Mutations at the interface between a nanobody and an anti-sigma factor antagonist

The target, an anti-sigma factor antagonist from Flavobacteriales, has the sequence: MNLKFSTIIEGDCSIVMLSGKILSDGDIEGLSNHIDQLTNWKVIFDLSQLSHINSSGISVFVKTMTKCRINHGDLMITNPNKMISQLFEITKMNEVFTIQNSNEAALNQFK

The starting nanobody has the sequence: QVQLVESGGGSVQAGGSLRLSCAASGYSFSKYEVAWFRQAPGKGDERVAVIISIAGVANYADSVKGRFTISQDNAKNTVYLQMNSLKPEDTALYYCASGPPKRPPGSYENWGQGTQVTVSS

Computed backbone of the complex, before any changes:
């Protein structure tokens, strides 16, 4: 596995910290299973330790956003590196995702 | 002037199928999130399906997963809800809503008035 993740609860929000790389179907399956077990659907994906994401990983992010919205929440993205930010611009995911510069900013927007 | 109009509701026996349509005028669905909601007697509104049109990605409430499918036809500016294996508990007013994907949680800019679905046992 090239991806590790952990979750911290802050109020009614889940902060999912992603580290490493999203490259393989195994990375994606592990993350998807973890997301399916969440109990708070105001979710932050903290990308501060994430170095790489492929197109399948972006699809999981959009799928997570739709799942959060179905469950009366939302997904926000924080701290993408410059390469991931450029990928979001090229794929137009900057028009889809709410992207914040910090977890604090994302938590404040959920209020 | 933005308008959403639902159609395709009606009465069907349990196990049957219906296909609902949500047609938009005054703007294009292609950059939008579109959701189907239902309101059953004695229950609050339930968001049963959502699609992020630009990404082509959909999701469903657990209560309908595997039975309902949301889809889009951008040429007709229409979103569909295919409802299979219908149960009496699916009886509700079904309506669509739309808004930009980047918006405050739980808000939609446009709402349809709905189409009734009644499933008899």
């Amino acid at each position: 596995m090239n991806l590790k993740f952990s979750t911290i609860i802050e109020g009614d929000c889940s902060i999912v910290m992603l580290s490493g790389k999203i490259l393989s179907d195994g990375d994606i399956e592990g993350l998807s299973n973890h997301i399916d077990q969440l109990t708070n659907w105001k979710v932050i994906f903290d990308l501060s330790q994430l170095s790489h994401i492929n197109s399948s990983g972006i699809s999981v992010f959009v799928k997570t956003m739709t799942k959060c919205r179905i469950n009366h929440g939302d997904l926000m993205i924080t701290n993408p590196n410059k390469m991931i930010s450029q990928l979001f611009e090229i794929t137009k995911m900057n028009e889809v995702f709410t992207i914040q510069n910090s977890n604090e900013a994302a938590l404040n927007q959920f209020k | 002037q933005v308008q959403l109009v639902e159609s395709g509701g009606g009465s069907v026996q349990a196990g049957g199928s219906l296909r609902l349509s949500c047609a938009a005028s005054g703007y294009s669905f292609s950059k939008y999130e579109v959701a189907w909601f239902r309101q059953a007697p004695g229950k609050g509104d339930e968001r049963v399906a959502v699609i992020i049109s630009i990404a082509g990605v959909a999701n469903y409430a657990d209560s309908v997963k595997g039975r309902f499918t949301i889809s889009q036809d951008n040429a007709k500016n229409t979103v569909y809800l295919q409802m299979n294996s219908l149960k009496p508990e699916d009886t509700a007013l079904y309506y669509c809503a739309s808004g930009p994907p980047k918006r405050p949680p739980g808000s939609y800019e446009n709402w349809g008035q709905g189409t009734q679905v009644t499933v008899s046992s």

The site centres on the target's helical stretch from Ser59 to Ile70, flanked by a patch from Lys92 to Val96 and by Asp74 on a strand. The nanobody lays CDR2 along the helix, pairs Glu33 of CDR1 with target Arg69, and reaches both flanks with CDR3. Numbering is sequential along each chain and follows no antibody scheme.

All structures and binding effects are computed from predicted interfaces, not measured. Each candidate mutates the best nanobody so far, called the reference, and is compared with it.

The first candidate, G99K, underperforms the starting design by a wide margin in silico. Gly99 in CDR3 has no stable contact with the target, and the lysine variant has no reliable binding pose. Added bulk or positive charge near target Arg69 may be unwelcome in this version of the loop.

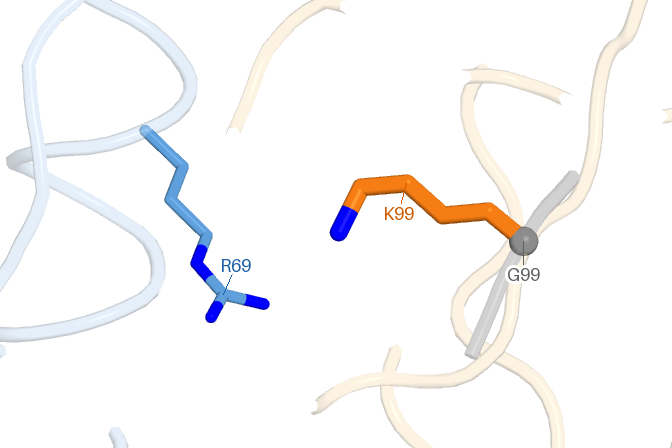
G99K is shown near target Arg69, with the old side chain in gray, the new one in orange and the target in blue. These views use one predicted model apiece and draw its polar contacts as dashes; the description keeps to bonds found in a majority of the models.

With N59H, the modelled interface deteriorates sharply. Asn59 in CDR2 hydrogen-bonds to target Thr66 and the Lys63 backbone, and rests against Thr66 and Lys67. Histidine leaves no trustworthy pose, perhaps because its ring cannot reproduce the geometry of the small amide.

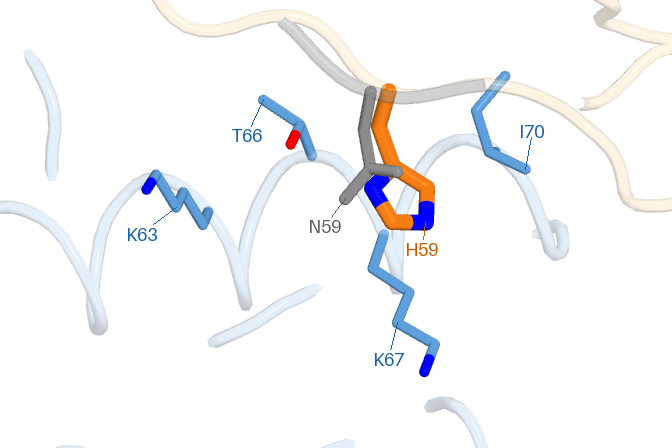
N59H is shown with target Lys63, Thr66, Lys67 and Ile70.

Combining E33D, P101V, K102D and P105V also underperforms badly in silico. Originally, Glu33 forms a salt bridge with target Arg69, Pro101 bonds to Arg69 through its backbone and touches Val96, Lys102 bonds to the Asn94 backbone beside Glu95, and Pro105 meets Asp74. No dependable pose remains. Placing an acid next to target Glu95 is one plausible cause, but the mutations cannot be separated.

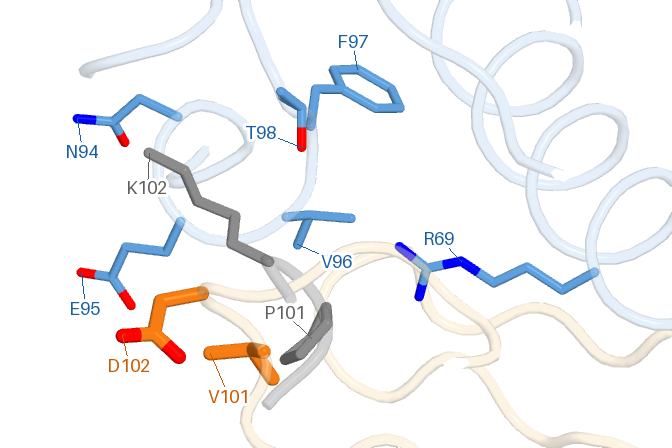
K102D and P101V are overlaid on the earlier pose, with target Arg69 and Asn94 through Thr98.

Pairing V57I with G99K makes the modelled interface deteriorate severely. Val57 in CDR2 lies against target Val62 and Lys63, and the variant cannot be placed with confidence. Because G99K alone does the same, this says little about isoleucine.

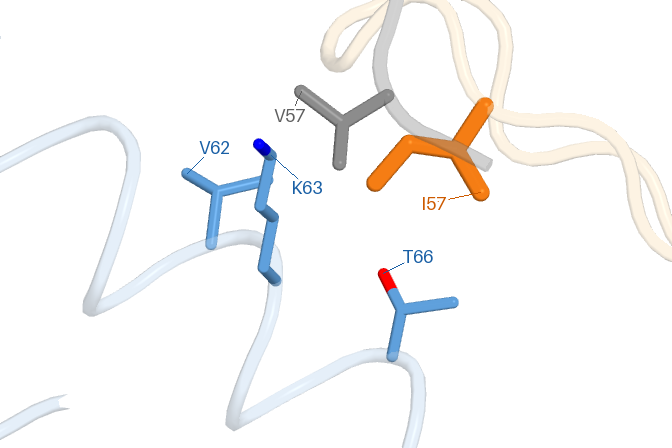
V57I is shown with target Val62, Lys63 and Thr66.

N59Q falls far short of the reference in silico and yields no reliable pose. Glutamine keeps the amide but extends it by one carbon, suggesting that the bonds to target Thr66 and Lys63 depend on reach as well as chemistry.

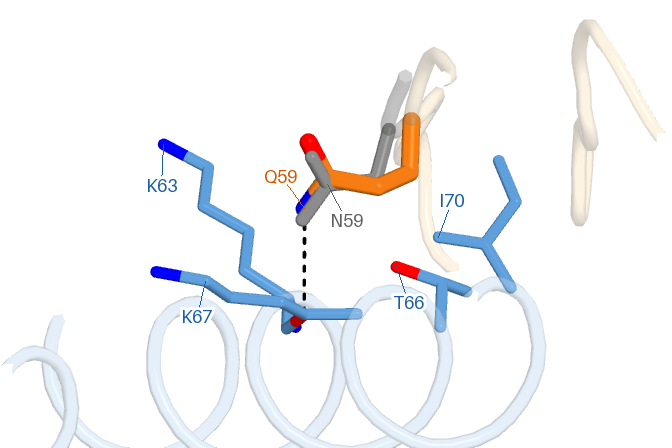
N59Q is shown with target Lys63, Thr66, Lys67 and Ile70.

I54L leaves the modelled interface about level. Ile54 in CDR2 touches target Lys92, while leucine also reaches Met93 and Val96. The wider hydrophobic contact brings no evident advantage, and the mutation is not kept.

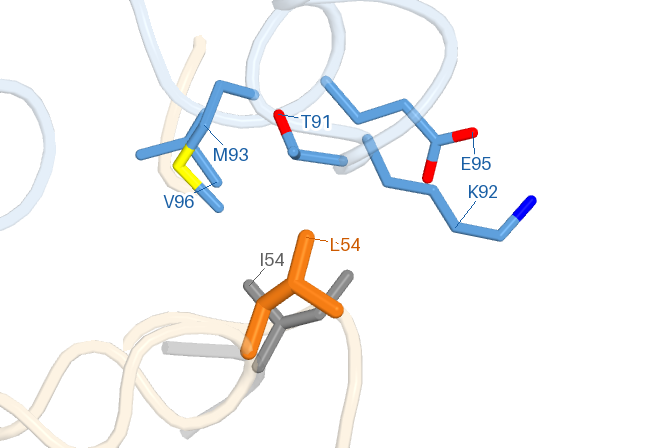
I54L is shown with target Thr91, Lys92, Met93, Glu95 and Val96.

A55V likewise performs on a par with the reference in silico. Valine retains the alanine's contact with target Val62 and adds Met93, but the starting design remains the reference.

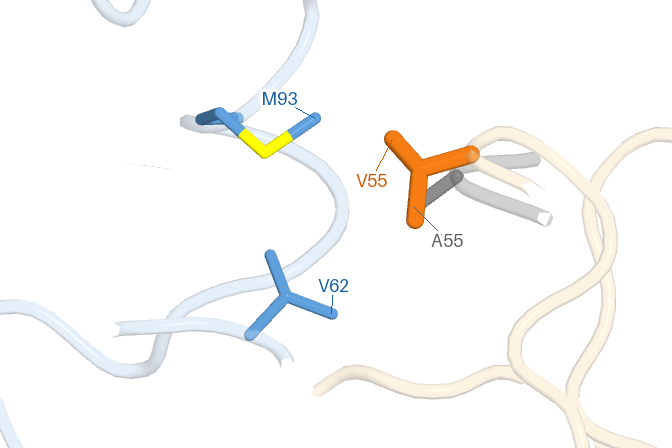
A55V is shown with target Val62 and Met93.

With G106D, the modelled interface improves, and this candidate becomes the reference. Neither glycine nor aspartate at this CDR3 position engages the target consistently, so contacts do not explain the gain. An effect on loop shape or overall charge is possible.

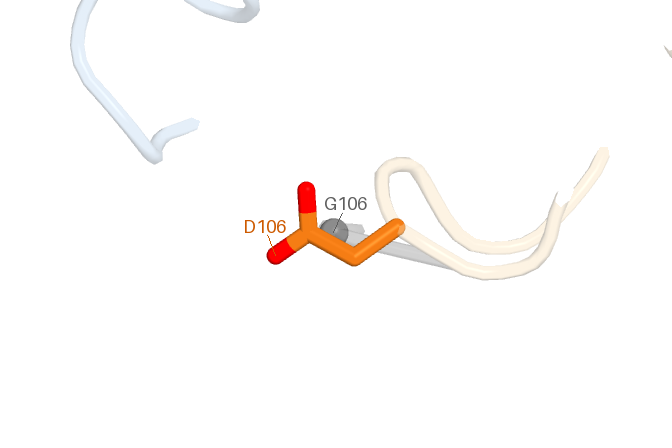
G106D is shown with no target residue close enough to draw.

The set I52A, P101S, K102A and R103F underperforms heavily in silico. In the reference, Ile52 of CDR2 nestles among target Val62, Met65, Thr66 and Val96. Pro101 and Lys102 engage the target's Arg69 and its stretch from Asn94 to Phe97, while Arg103 sits near the like-charged Arg69. The variant has no credible pose, and any relief of repulsion is presumably outweighed by the loss of packing and polar anchors.

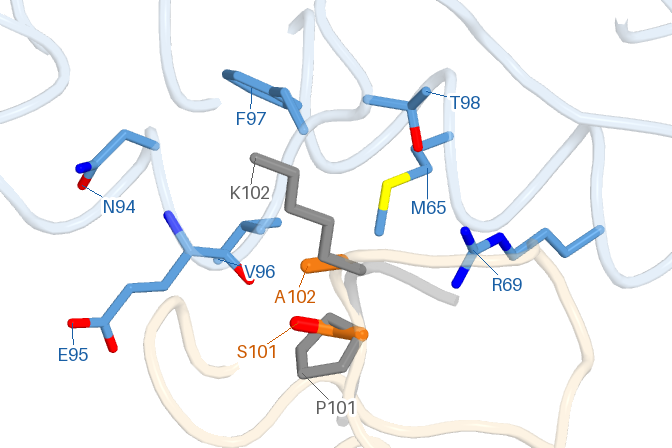
K102A and P101S are overlaid on the earlier pose, with target Met65, Arg69 and Asn94 through Thr98.

Under V57L, N59K, P101F and K102S, the modelled interface again deteriorates greatly, leaving no settled pose. All the replaced residues contact the target. Lysine in place of Asn59 would approach target Lys63 and Lys67, and serine is probably too short to bond to the target's Asn94 backbone, though neither effect is isolated.

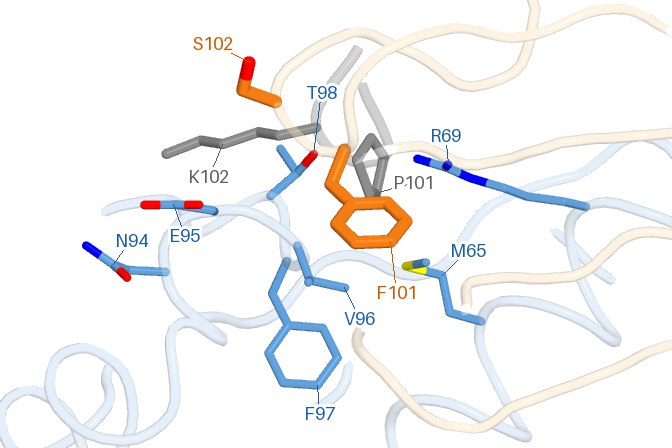
P101F and K102S are overlaid on the earlier pose, with target Met65, Arg69 and Asn94 through Thr98.

A candidate carrying I52F, V57D, N59G and K102S underperforms in silico. The nanobody shifts, and Phe52 lies on target Thr66, Arg69 and Ile70, away from the hydrophobic patch that isoleucine occupied. Asp57 gains a salt bridge to target Lys63 and a hydrogen bond to Thr66. However, Gly59 only grazes target Ile70, Ser102 has no lasting contact, and Ala55 leaves target Val62. The new polar bonds apparently do not repay these losses.

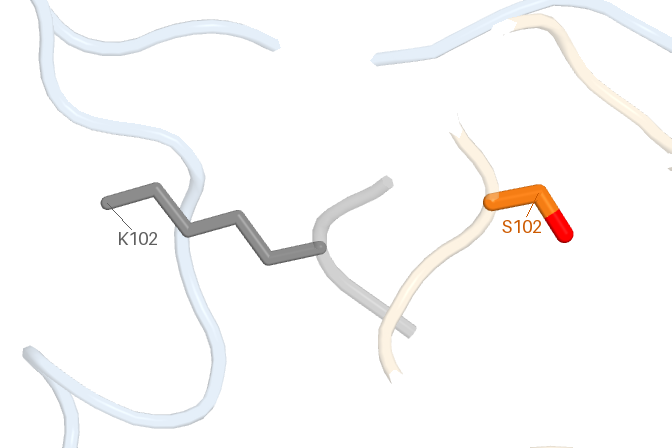
K102S is shown with the old binder overlaid on the new pose and no target residue close enough to draw.

Together, S53V, V57I and P104L outperform the reference in silico and are carried forward. Ile57 keeps the valine's contacts with target Val62 and Lys63 and extends to target Ser59. Elsewhere, the nanobody's Lys31 now meets target Glu95. Positions 53 and 104 make no persistent contact before or after. Fuller coverage of the helix is a reasonable explanation, but the credit belongs to the group.

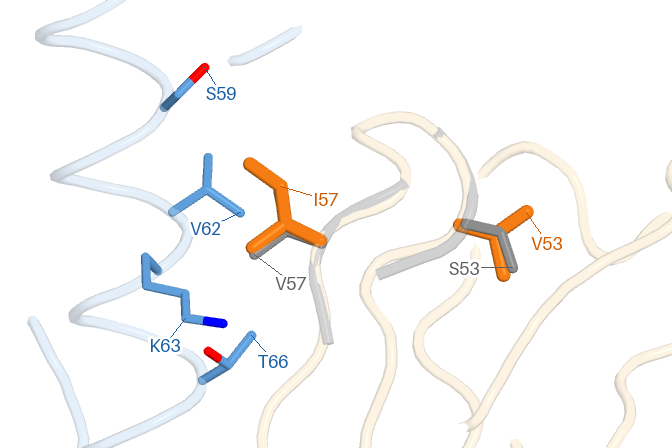
V57I and S53V are shown with target Ser59, Val62, Lys63 and Thr66.

I52L with N59D causes a steep deterioration of the modelled interface, and no pose is well supported. Leucine branches differently and may fit less well among target Val62, Met65, Thr66 and Val96. Aspartate matches the size of Asn59 but lacks its side-chain hydrogen-bond donor, which may matter at target Thr66.

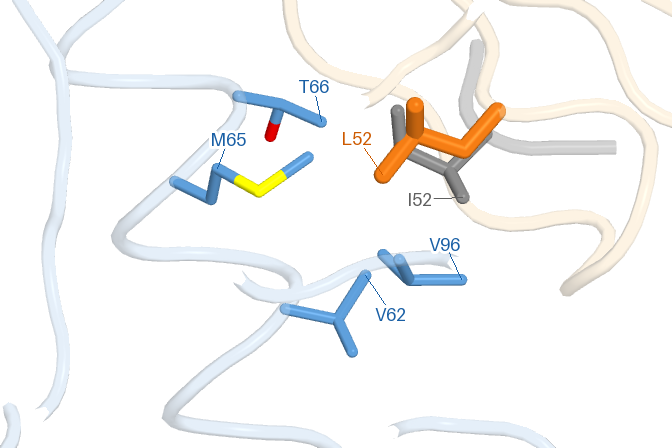
I52L is shown with target Val62, Met65, Thr66 and Val96.

The pair I52T and I57L also underperforms markedly in silico, with no convincing pose. Threonine brings a hydroxyl into the largely hydrophobic surroundings of Ile52, and leucine reshapes the side chain covering target Ser59, Val62 and Lys63. Either could be responsible.

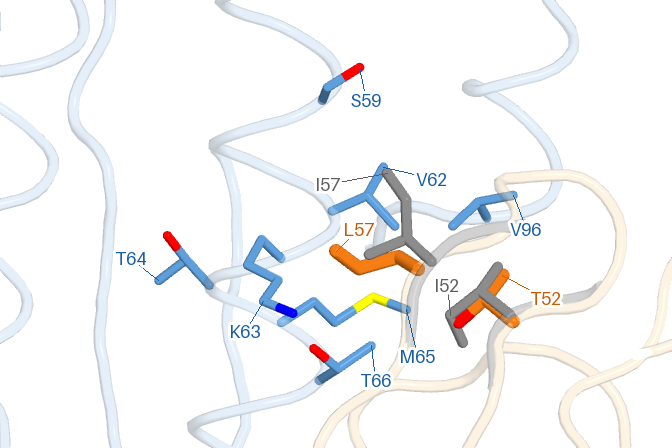
I57L and I52T are overlaid on the earlier pose, with target Ser59, Val62 through Thr66, and Val96.

With V50A, R103K and P105I, the modelled interface deteriorates greatly, although a pose persists. Val50 in CDR2 covers target Thr66 and Ile70, whereas alanine scarcely reaches Ile70. Lys103 keeps the backbone bond that Arg103 makes to target Arg69, without the close like-charge contact, and Ile105 adds target His72 to the proline's Gly73 and Asp74. The nanobody's Ala58 loses its backbone bond to target Lys63, and Lys31 leaves target Glu95. Looser packing on the helix may outweigh the additions in CDR3.

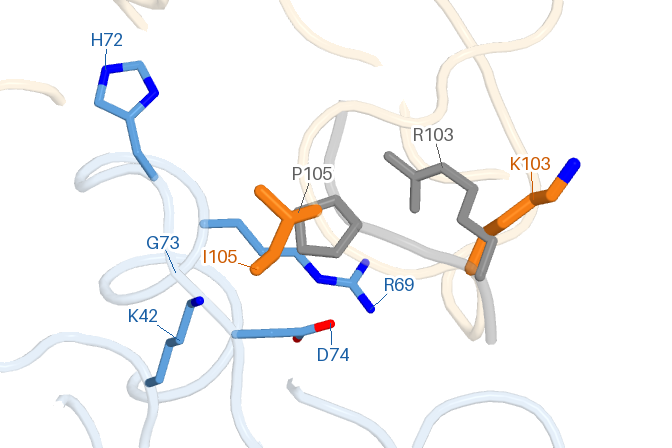
P105I and R103K are shown with target Lys42, Arg69, His72, Gly73 and Asp74.

A55V, tested on the current reference, underperforms in silico. Valine now touches only target Val62, as alanine does, and the nanobody's Lys102 loses contact with target Val96. Since the same mutation was neutral earlier, its effect appears to depend on the surrounding sequence.

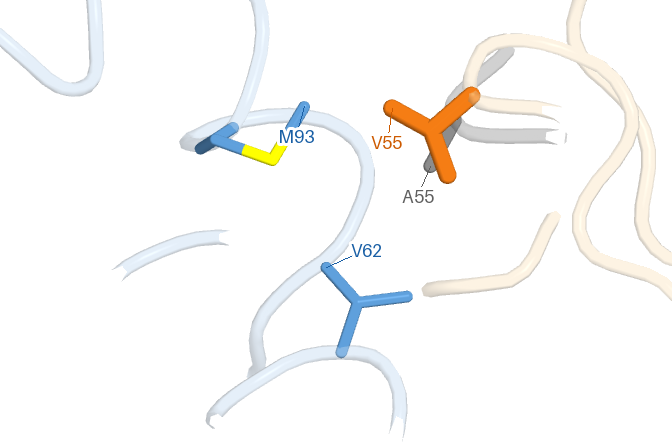
A55V is shown with target Val62 and Met93.

The combination of I54L, A58S, G99K and P105G improves the modelled interface and becomes the reference. Leu54 again spreads from target Lys92 to Met93 and Val96, and Ser58 preserves the backbone bond to target Lys63. Gly105 trades the proline's packing for a backbone hydrogen bond to target Asp74. Leu104 now also rests on Asp74, and Lys102 gains a backbone bond to target Thr98.

Lys99 lies near target Arg69, but Arg103 no longer does. G99K was very damaging before and I54L alone was neutral, so a plausible reading is that the altered CDR3 settles differently and accommodates the lysine. No single mutation can be credited.

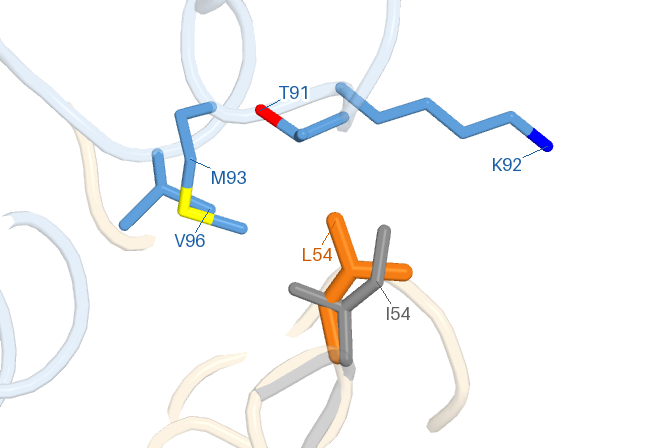
I54L is shown with target Thr91, Lys92, Met93 and Val96.

S58Y, G105S and D106S together underperform drastically in silico. In the reference, Ser58 and Gly105 bond through their backbones to target Lys63 and Asp74, respectively, and Asp106 brushes target His72. The variant lacks a reliable pose, possibly because larger side chains disturb those close backbone approaches or because the helpful aspartate is gone.

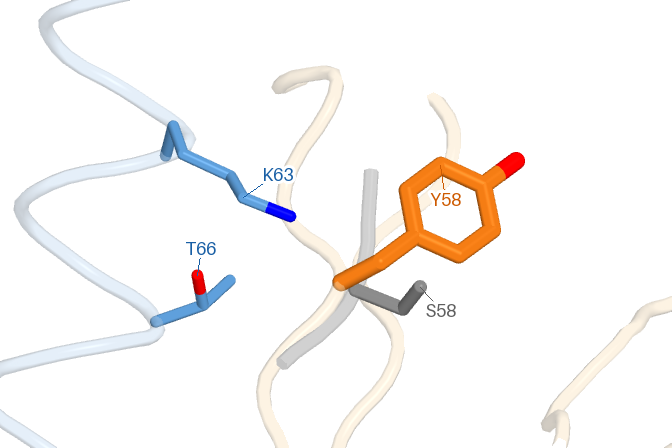
S58Y is overlaid on the earlier pose, with target Lys63 and Thr66.

Y32K with P100N outperforms the reference in silico, and both mutations are kept. Position 32 in CDR1 stays out of steady contact, and Asn100 only skims target Glu95, which proline did not reach. Meanwhile, Asp106 gains a hydrogen bond to target His72, and framework Arg47 loses its packing on target Ile70. The benefit may be indirect, arising from how the loops sit.

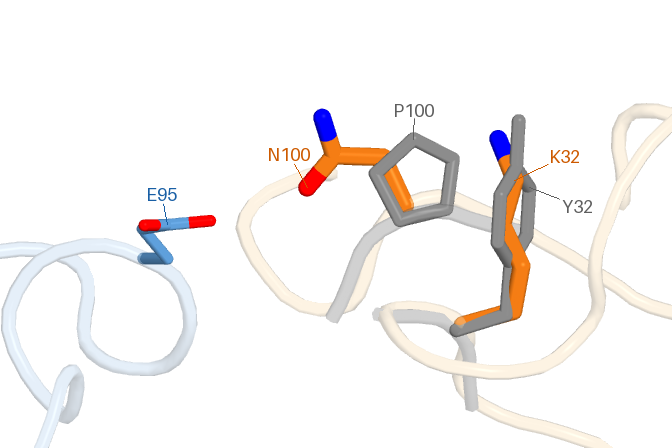
P100N and Y32K are shown with target Glu95.

This candidate is the best overall, with a confidently predicted interface that far outperforms the start in silico. It carries Y32K, S53V, I54L, V57I, A58S, G99K, P100N, P104L, P105G and G106D, giving the sequence: QVQLVESGGGSVQAGGSLRLSCAASGYSFSKKEVAWFRQAPGKGDERVAVIIVLAGISNYADSVKGRFTISQDNAKNTVYLQMNSLKPEDTALYYCASKNPKRLGDSYENWGQGTQVTVSS

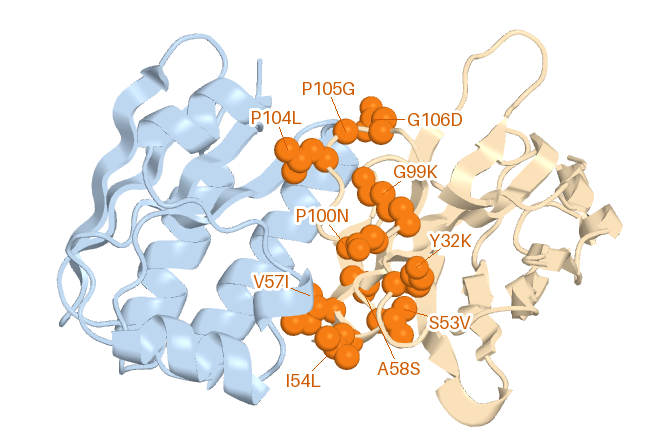
The whole final complex is shown with the target in pale blue, the binder in pale orange and the side chains that differ from the start as orange spheres.

The predictions favor a nanobody that covers the target helix with closely fitted aliphatic side chains: Val50 on target Thr66 and Ile70, Ile52 among Val62, Met65, Thr66 and Val96, and Ile57 on Ser59, Val62 and Lys63. A small Ala55 and an aliphatic residue at 54 complete this surface. The nanobody's Asn59 supplies a short, neutral amide for target Thr66, and every candidate replacing it fares worse.

Around this core, the favored design sets Glu33 against target Arg69 and Lys31 against target Glu95, with framework Arg47 bonding to the Arg69 backbone. In CDR3, it retains Pro101 at target Arg69 and Val96, and the long, basic Lys102 along target Asn94 to Thr98. Leu104 lies across target Asp74, Met76, Thr98 and Gln109, Gly105 offers its backbone to Asp74, and Asp106 bonds to His72.

The predictions argue against replacing Asn59 and against enlarging Ala55. They also discourage shrinking Val50 or changing Ile52, Pro101 or Lys102, although those positions were altered only in combinations. Lysine at 99 is tolerated only alongside other changes, and extra contacts alone do not reliably improve predicted binding.